The target is a BolA-like protein from Caenorhabditis.

Target sequence: MSSPADRVKTLLEEAIKPEKLNVIDESGGCEGFKFRILIIAEAFAGKRTLQNHRIVQEALAPIMKETHALTICAYAPEKWNQMTTEDREVAGCLDLAEGI

Starting binder, an 80-residue minibinder: KKKEKKKKKAAKSSDKEDILEYLYEKFLKLMNIFKKLKSSGSGSSKLIEIIYIRIKELGDQLYELDPDFYFYYYLKFILQ

The predicted pose of the binder on its target:
Amino acid sequence: MSSPADRVKTLLEEAIKPEKLNVIDESGGCEGFKFRILIIAEAFAGKRTLQNHRIVQEALAPIMKETHALTICAYAPEKWNQMTTEDREVAGCLDLAEGI
Amino acid sequence: KKKEKKKKKAAKSSDKEDILEYLYEKFLKLMNIFKKLKSSGSGSSKLIEIIYIRIKELGDQLYELDPDFYFYYYLKFILQ
Repeated sequence: MSSPADRVKTLLEEAIKPEKLNVIDESGGCEGFKFRILIIAEAFAGKRTLQNHRIVQEALAPIMKETHALTICAYAPEKWNQMTTEDREVAGCLDLAEGI
Repeated sequence: KKKEKKKKKAAKSSDKEDILEYLYEKFLKLMNIFKKLKSSGSGSSKLIEIIYIRIKELGDQLYELDPDFYFYYYLKFILQ
């Protein structure tokens, strides 16, 4: 009995082994899944934004057919720790940090 | 700037990836602005339409360069 968000968390934990992970399920109706994800992992170190987001989408391949919206905040721990509150807000990731 | 030029398919592939990264970062910035304007109710209908068109153009460019990545996915959902 995994919620959709629990399935997302499991897929990301197994594939990426993040140090911090927050998944917000914004699915409100029958239109498919809408997720916002903050994921902090060493796997993202030294990589560019598109590369990091590809890693996340590949990990979520089993549920992508059912996913209508996916907002990704993917950072290495060092990069995330260096980001100020303003940096995180500009990236659209500040409210996701409240769940970690 | 160190240039180790491989004037082969690898060089073209690297340039394509640089273009993809640039376009994707622009795409994400506009998506964030669009979401804030829609949720806050503060954007005019004309501004929102202009940003939507630019997001769509970027999404089309990204799709042409890398059709395996789901760029259109964000666009479809944001703009409903």

All structures and binding changes here come from computational prediction, not measurement.

The binder's second helix lies against target R48, T49 and L50, with binder E17 and D18 forming salt bridges to target R54 and R48. From a following loop, binder F69 rests on target L50, H53, R54 and Q57. The fourth helix meets a target strand at A69 and L70. Each trial edits the incumbent, the best design so far.

## Trial 1

With E21S, K36N and Q80Y, the predicted complex is about as tight as the starting one. Serine keeps contact with target L50 but gives up target R48 and the backbone hydrogen bonds. N36 loses the bond to target E89, and Y80 only grazes target H68. These lost bonds seem dispensable here. The incumbent stays.

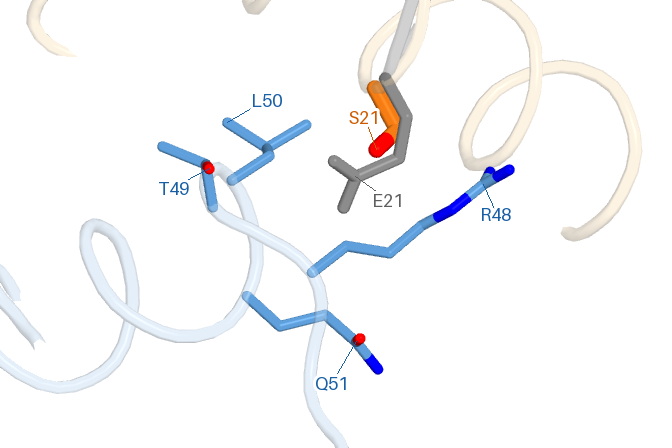
E21S beside target R48 to Q51, with the old side chain gray, the new one orange and target residues blue. These views use one predicted model apiece and draw its polar contacts as dashes; the text goes by what most predictions agree on, which may be fewer bonds.

## Trial 2

E21F with Y24L greatly impairs predicted binding. The variant has no reliable placement, so its contacts are unknown. The edits remove a hydrogen-bonding glutamate and the ring that covers target T49, L50 and H53, and either loss could matter.

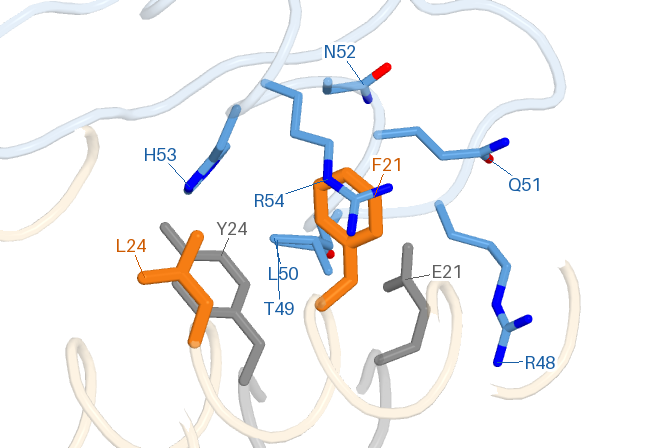
E21F and Y24L laid onto the incumbent's pose, near target R48 to R54.

## Trial 3

L20A, E21D and Y24A give a far poorer binder in the prediction, again without a dependable pose. All three shorten side chains facing target L50, which plausibly leaves too little to cover that hydrophobic residue.

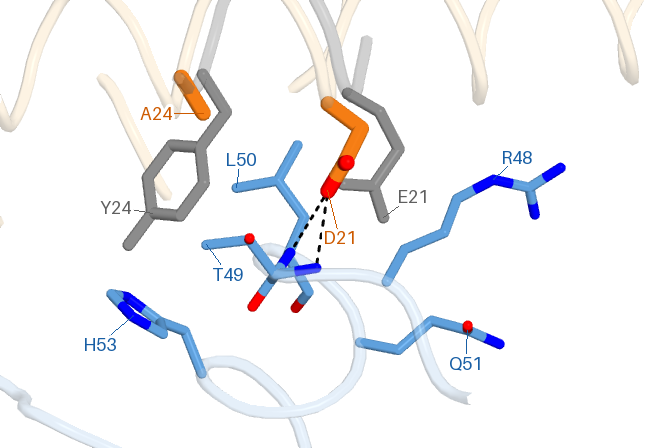
E21D and Y24A with target R48 to Q51 and H53.

## Trial 4

The binder with F77Y and Q80R is predicted to roughly match the incumbent, which stays. Tyrosine keeps the phenylalanine's packing on target A69 but loses target K34. Neither residue at position 80 holds a contact, suggesting that it contributes little.

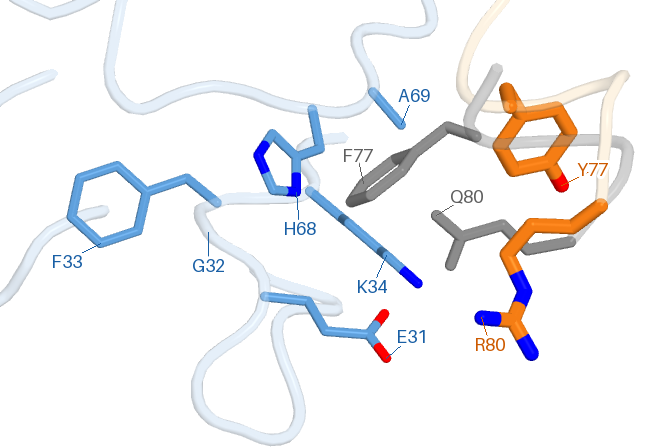
F77Y and Q80R near target E31 to K34, H68 and A69.

## Trial 5

With E21Y and Y70V, the complex is expected to be looser. The incumbent's E21 bonds to the backbone of target L50 and Q51, and its Y70 packs on target M64. The variant cannot be placed with confidence, so the cause remains open.

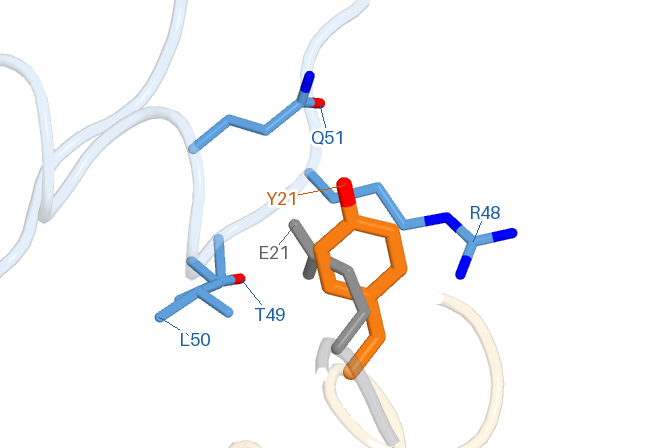
E21Y with target R48 to Q51.

## Trial 6

E21G with E25D weakens modelled binding. Glycine only brushes target L50, and the shorter aspartate loses the hydrogen bond to target T49. Binder Y70 and F71 also lose their packing on target M64 and L50, suggesting that the disturbance spreads into the loop.

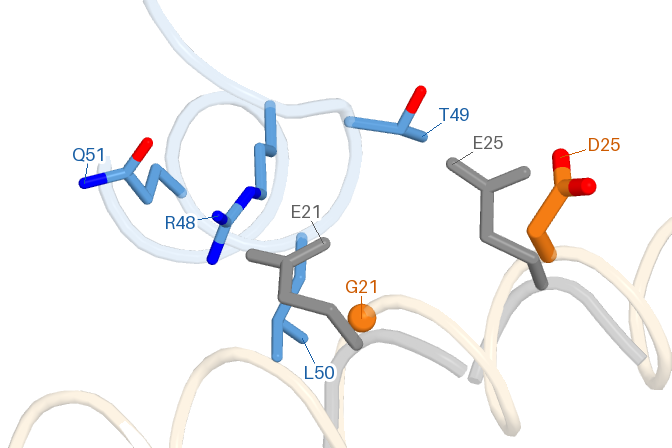
E21G and E25D beside target R48 to Q51.

## Trial 7

Y24F and K76R give a better predicted binder, and both carry forward. Phenylalanine keeps the packing on target T49, L50 and H53, without the hydrogen bond to H53. Where lysine had no steady contact, R76 packs on target H68 and bonds to its backbone. Binder Y73 also gains a backbone hydrogen bond to target L70, and binder L28 meets target H53. Firmer attachment along the strand may explain the gain, though neither edit is tested alone.

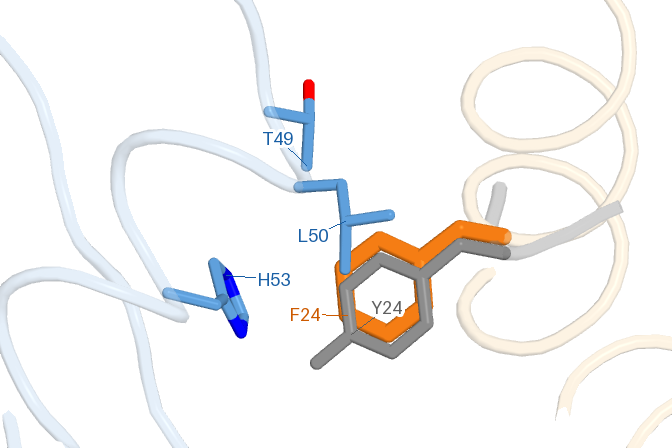
Y24F against target T49, L50 and H53.

## Trial 8

The binder with K36R and Y70D is predicted to outbind the incumbent and replaces it. The local contacts do not explain why. Arginine gives up the lysine's salt bridge and hydrogen bond with target E89, while position 70 only grazes target Q57 before and after. Elsewhere, binder E21 shifts toward target T49 and gains a hydrogen bond there.

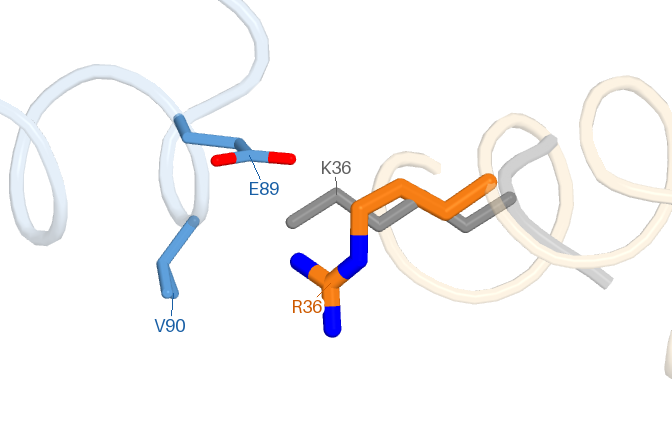
K36R near target E89 and V90.

## Trial 9

With F24L and F69Q, the modelled complex is much looser. Leucine still packs on target T49 and L50 but loses H53. Glutamine keeps only target R54, letting go of L50, H53 and Q57. Both rings have left target H53, which suggests that this patch needs broad, flat side chains.

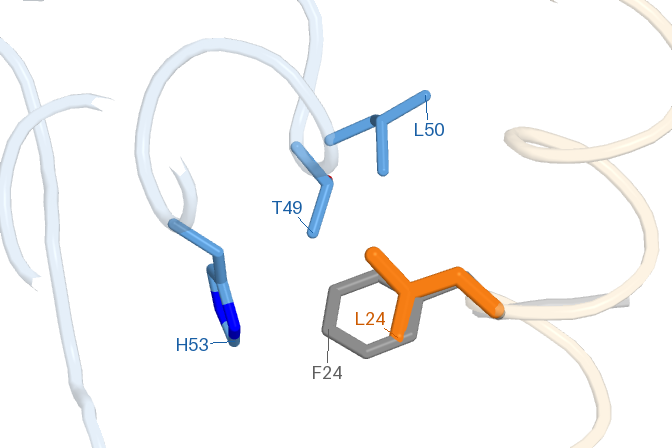
F24L against target T49, L50 and H53.

## Trial 10

F24W, F69H and F77S together sharply reduce predicted binding. Tryptophan preserves the packing at position 24 and adds a hydrogen bond to target H53. The more polar histidine bonds to target Q57 but loses L50 and H53, and serine scarcely reaches the strands that F77 covered. The new hydrogen bonds apparently cannot replace the lost hydrophobic contact.

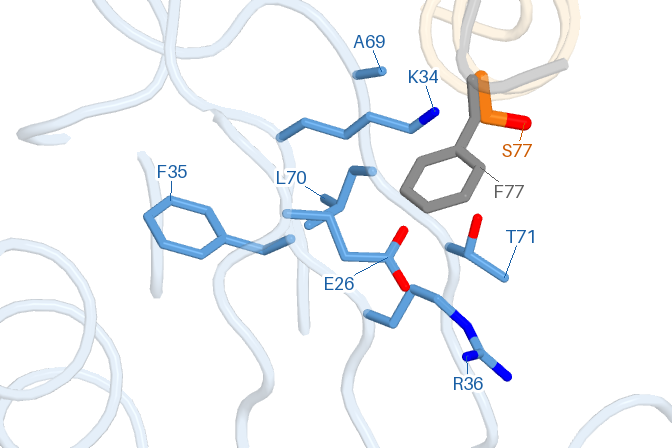
F77S near target K34 to R36 and A69 to T71.

## Trial 11

L28T and D70Q yield a much poorer predicted binder. Threonine loses the leucine's packing on target H53, while Q70 gains a backbone hydrogen bond to target Q57. A polar, β-branched residue may suit the second helix poorly, but the contacts alone hardly explain so large a drop.

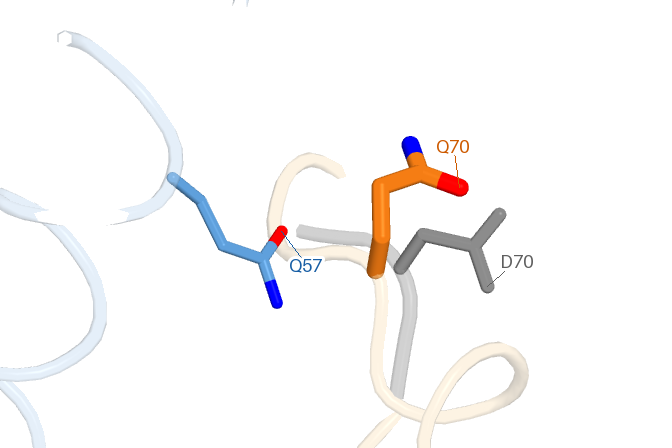
D70Q beside target Q57.

## Trial 12

The binder with N32Y and Y74Q is expected to underperform the incumbent. Y32 trades hydrogen bonds to the backbone of target V90 and A91 for packing on E89 and V90. Q74 keeps the bond to target H53 but loses Q57 and the packing on L70, T71 and I72. Glutamine seems unable to span helix and strand as tyrosine does, though either edit could be responsible.

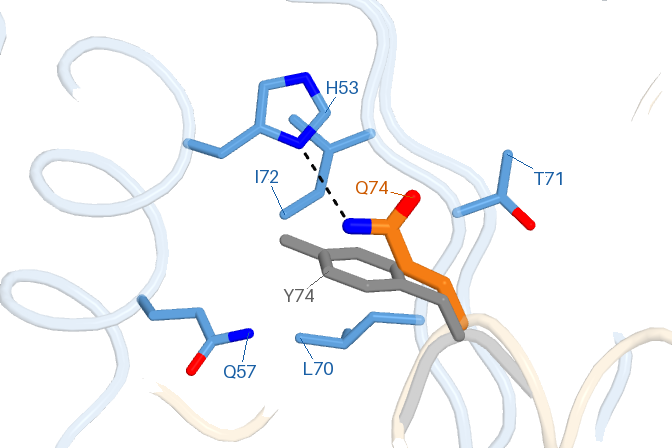
Y74Q with target H53, Q57 and L70 to I72.

## Trial 13

With F24Y and Y73F, the complex is predicted to be looser. Y24 regains its hydrogen bond to target H53, while binder L28 loses contact there. F73 packs more widely but loses the hydrogen bonds to the backbone of target M64 and L70. Broader packing may not make up for that lost anchoring.

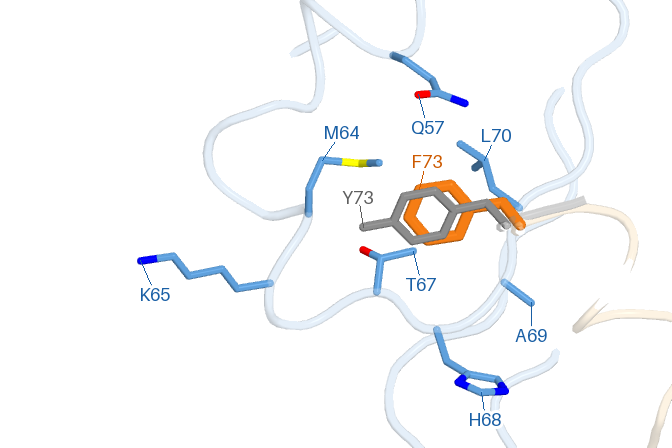
Y73F among target Q57, M64 and T67 to L70.

## Trial 14

R76F with F77K greatly impairs computed binding. F76 still packs on target H68, but its side chain cannot hydrogen-bond to the backbone. K77 exchanges packing across the strands for a salt bridge with target E26. Binder Y73 also loses its backbone bond to target L70, so the fourth helix appears less well seated.

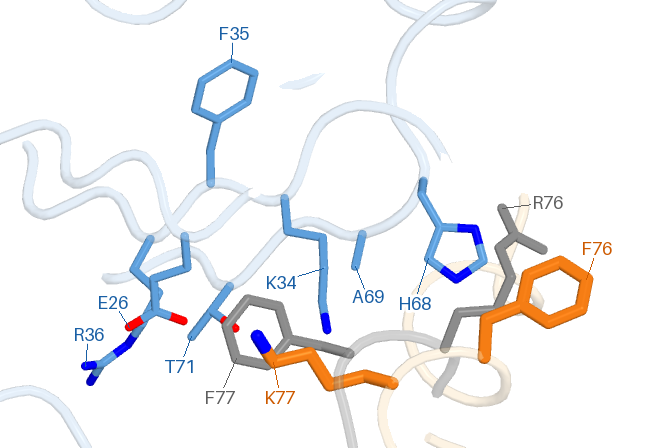
R76F and F77K near target E26, K34 to R36, H68 and A69.

## Trial 15

E21N and D66F make a poorer binder in the prediction. Asparagine keeps the bonds to the target backbone but loses the side-chain bond to target T49. F66 packs on target L50 and R54 in place of a salt bridge, and binder E17 loses its own bridge to R54. Leaving that arginine without acidic partners is a plausible cost.

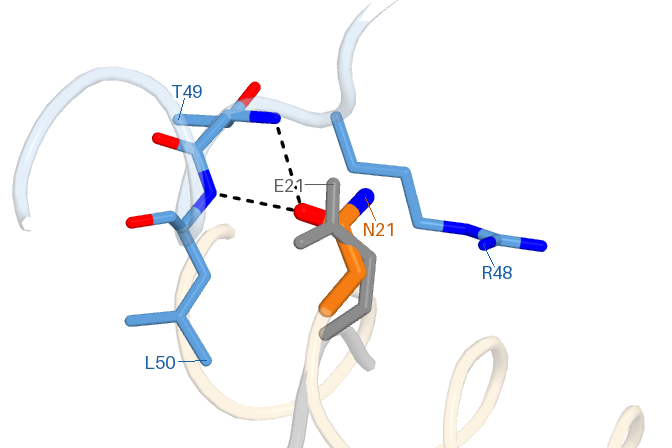
E21N beside target R48, T49 and L50.

## Trial 16

The binder with K7I, Y73V and F77T is predicted to outbind the incumbent, and all three edits are kept. Position 7 has no steady target contact before or after. V73 leaves target M64, T67 and H68 for A69 and L70, retaining the backbone bond to L70. T77 packs on the same pair, covering less than phenylalanine did. Compact, branched side chains may fit this strand well, though their separate effects are unknown.

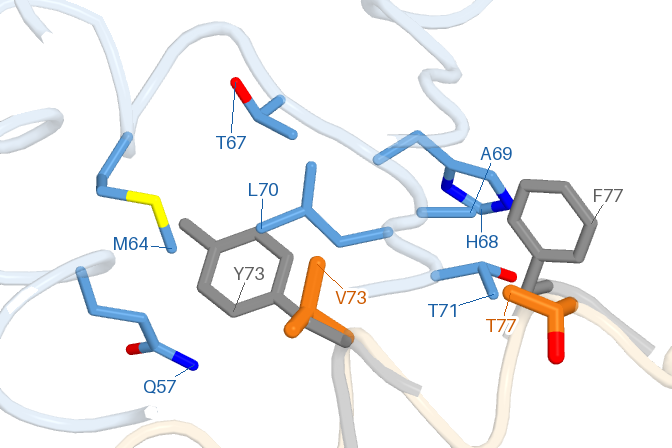
Y73V and F77T near target Q57, M64 and T67 to T71.

## What the predictions favor

The best design comes from trial 16 and is predicted to bind far better than the start, with a confidently modelled interface. It carries K7I, Y24F, K36R, Y70D, Y73V, K76R and F77T.

Final binder: KKKEKKIKKAAKSSDKEDILEYLFEKFLKLMNIFKRLKSSGSGSSKLIEIIYIRIKELGDQLYELDPDFDFYVYLRTILQ

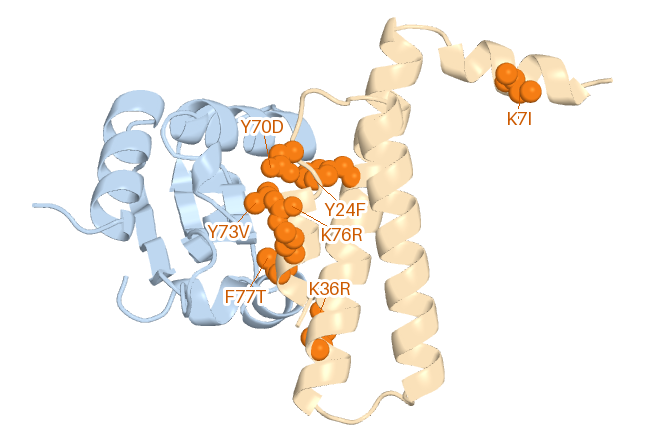
The final complex, with the target pale blue, the binder pale orange and side chains changed from the start as orange spheres.

Every trial combines edits, so these preferences are inferences. The predictions favor phenylalanines at binder positions 24 and 69 to cover target L50 and H53, and acids at 17, 18 and 66 to pair with target R48 and R54. Glutamates at 21 and 25 hydrogen-bond around target T49, although serine at 21 is tolerated in one combination.

Along the target strand, they favor tyrosine at binder 74 to link target H53 and Q57 with I72, and arginine at 76 to reach the backbone of target H68. Every improved design has the backbone bond from binder 73 to target L70. Large rings are optional at binder 73 and 77, where valine and threonine work together.

The changes to avoid are those seen in designs with weaker predicted binding: a small or aliphatic residue at binder 24, a polar one at 69, an aromatic at 21 or 66, threonine at 28, and serine or lysine at 77.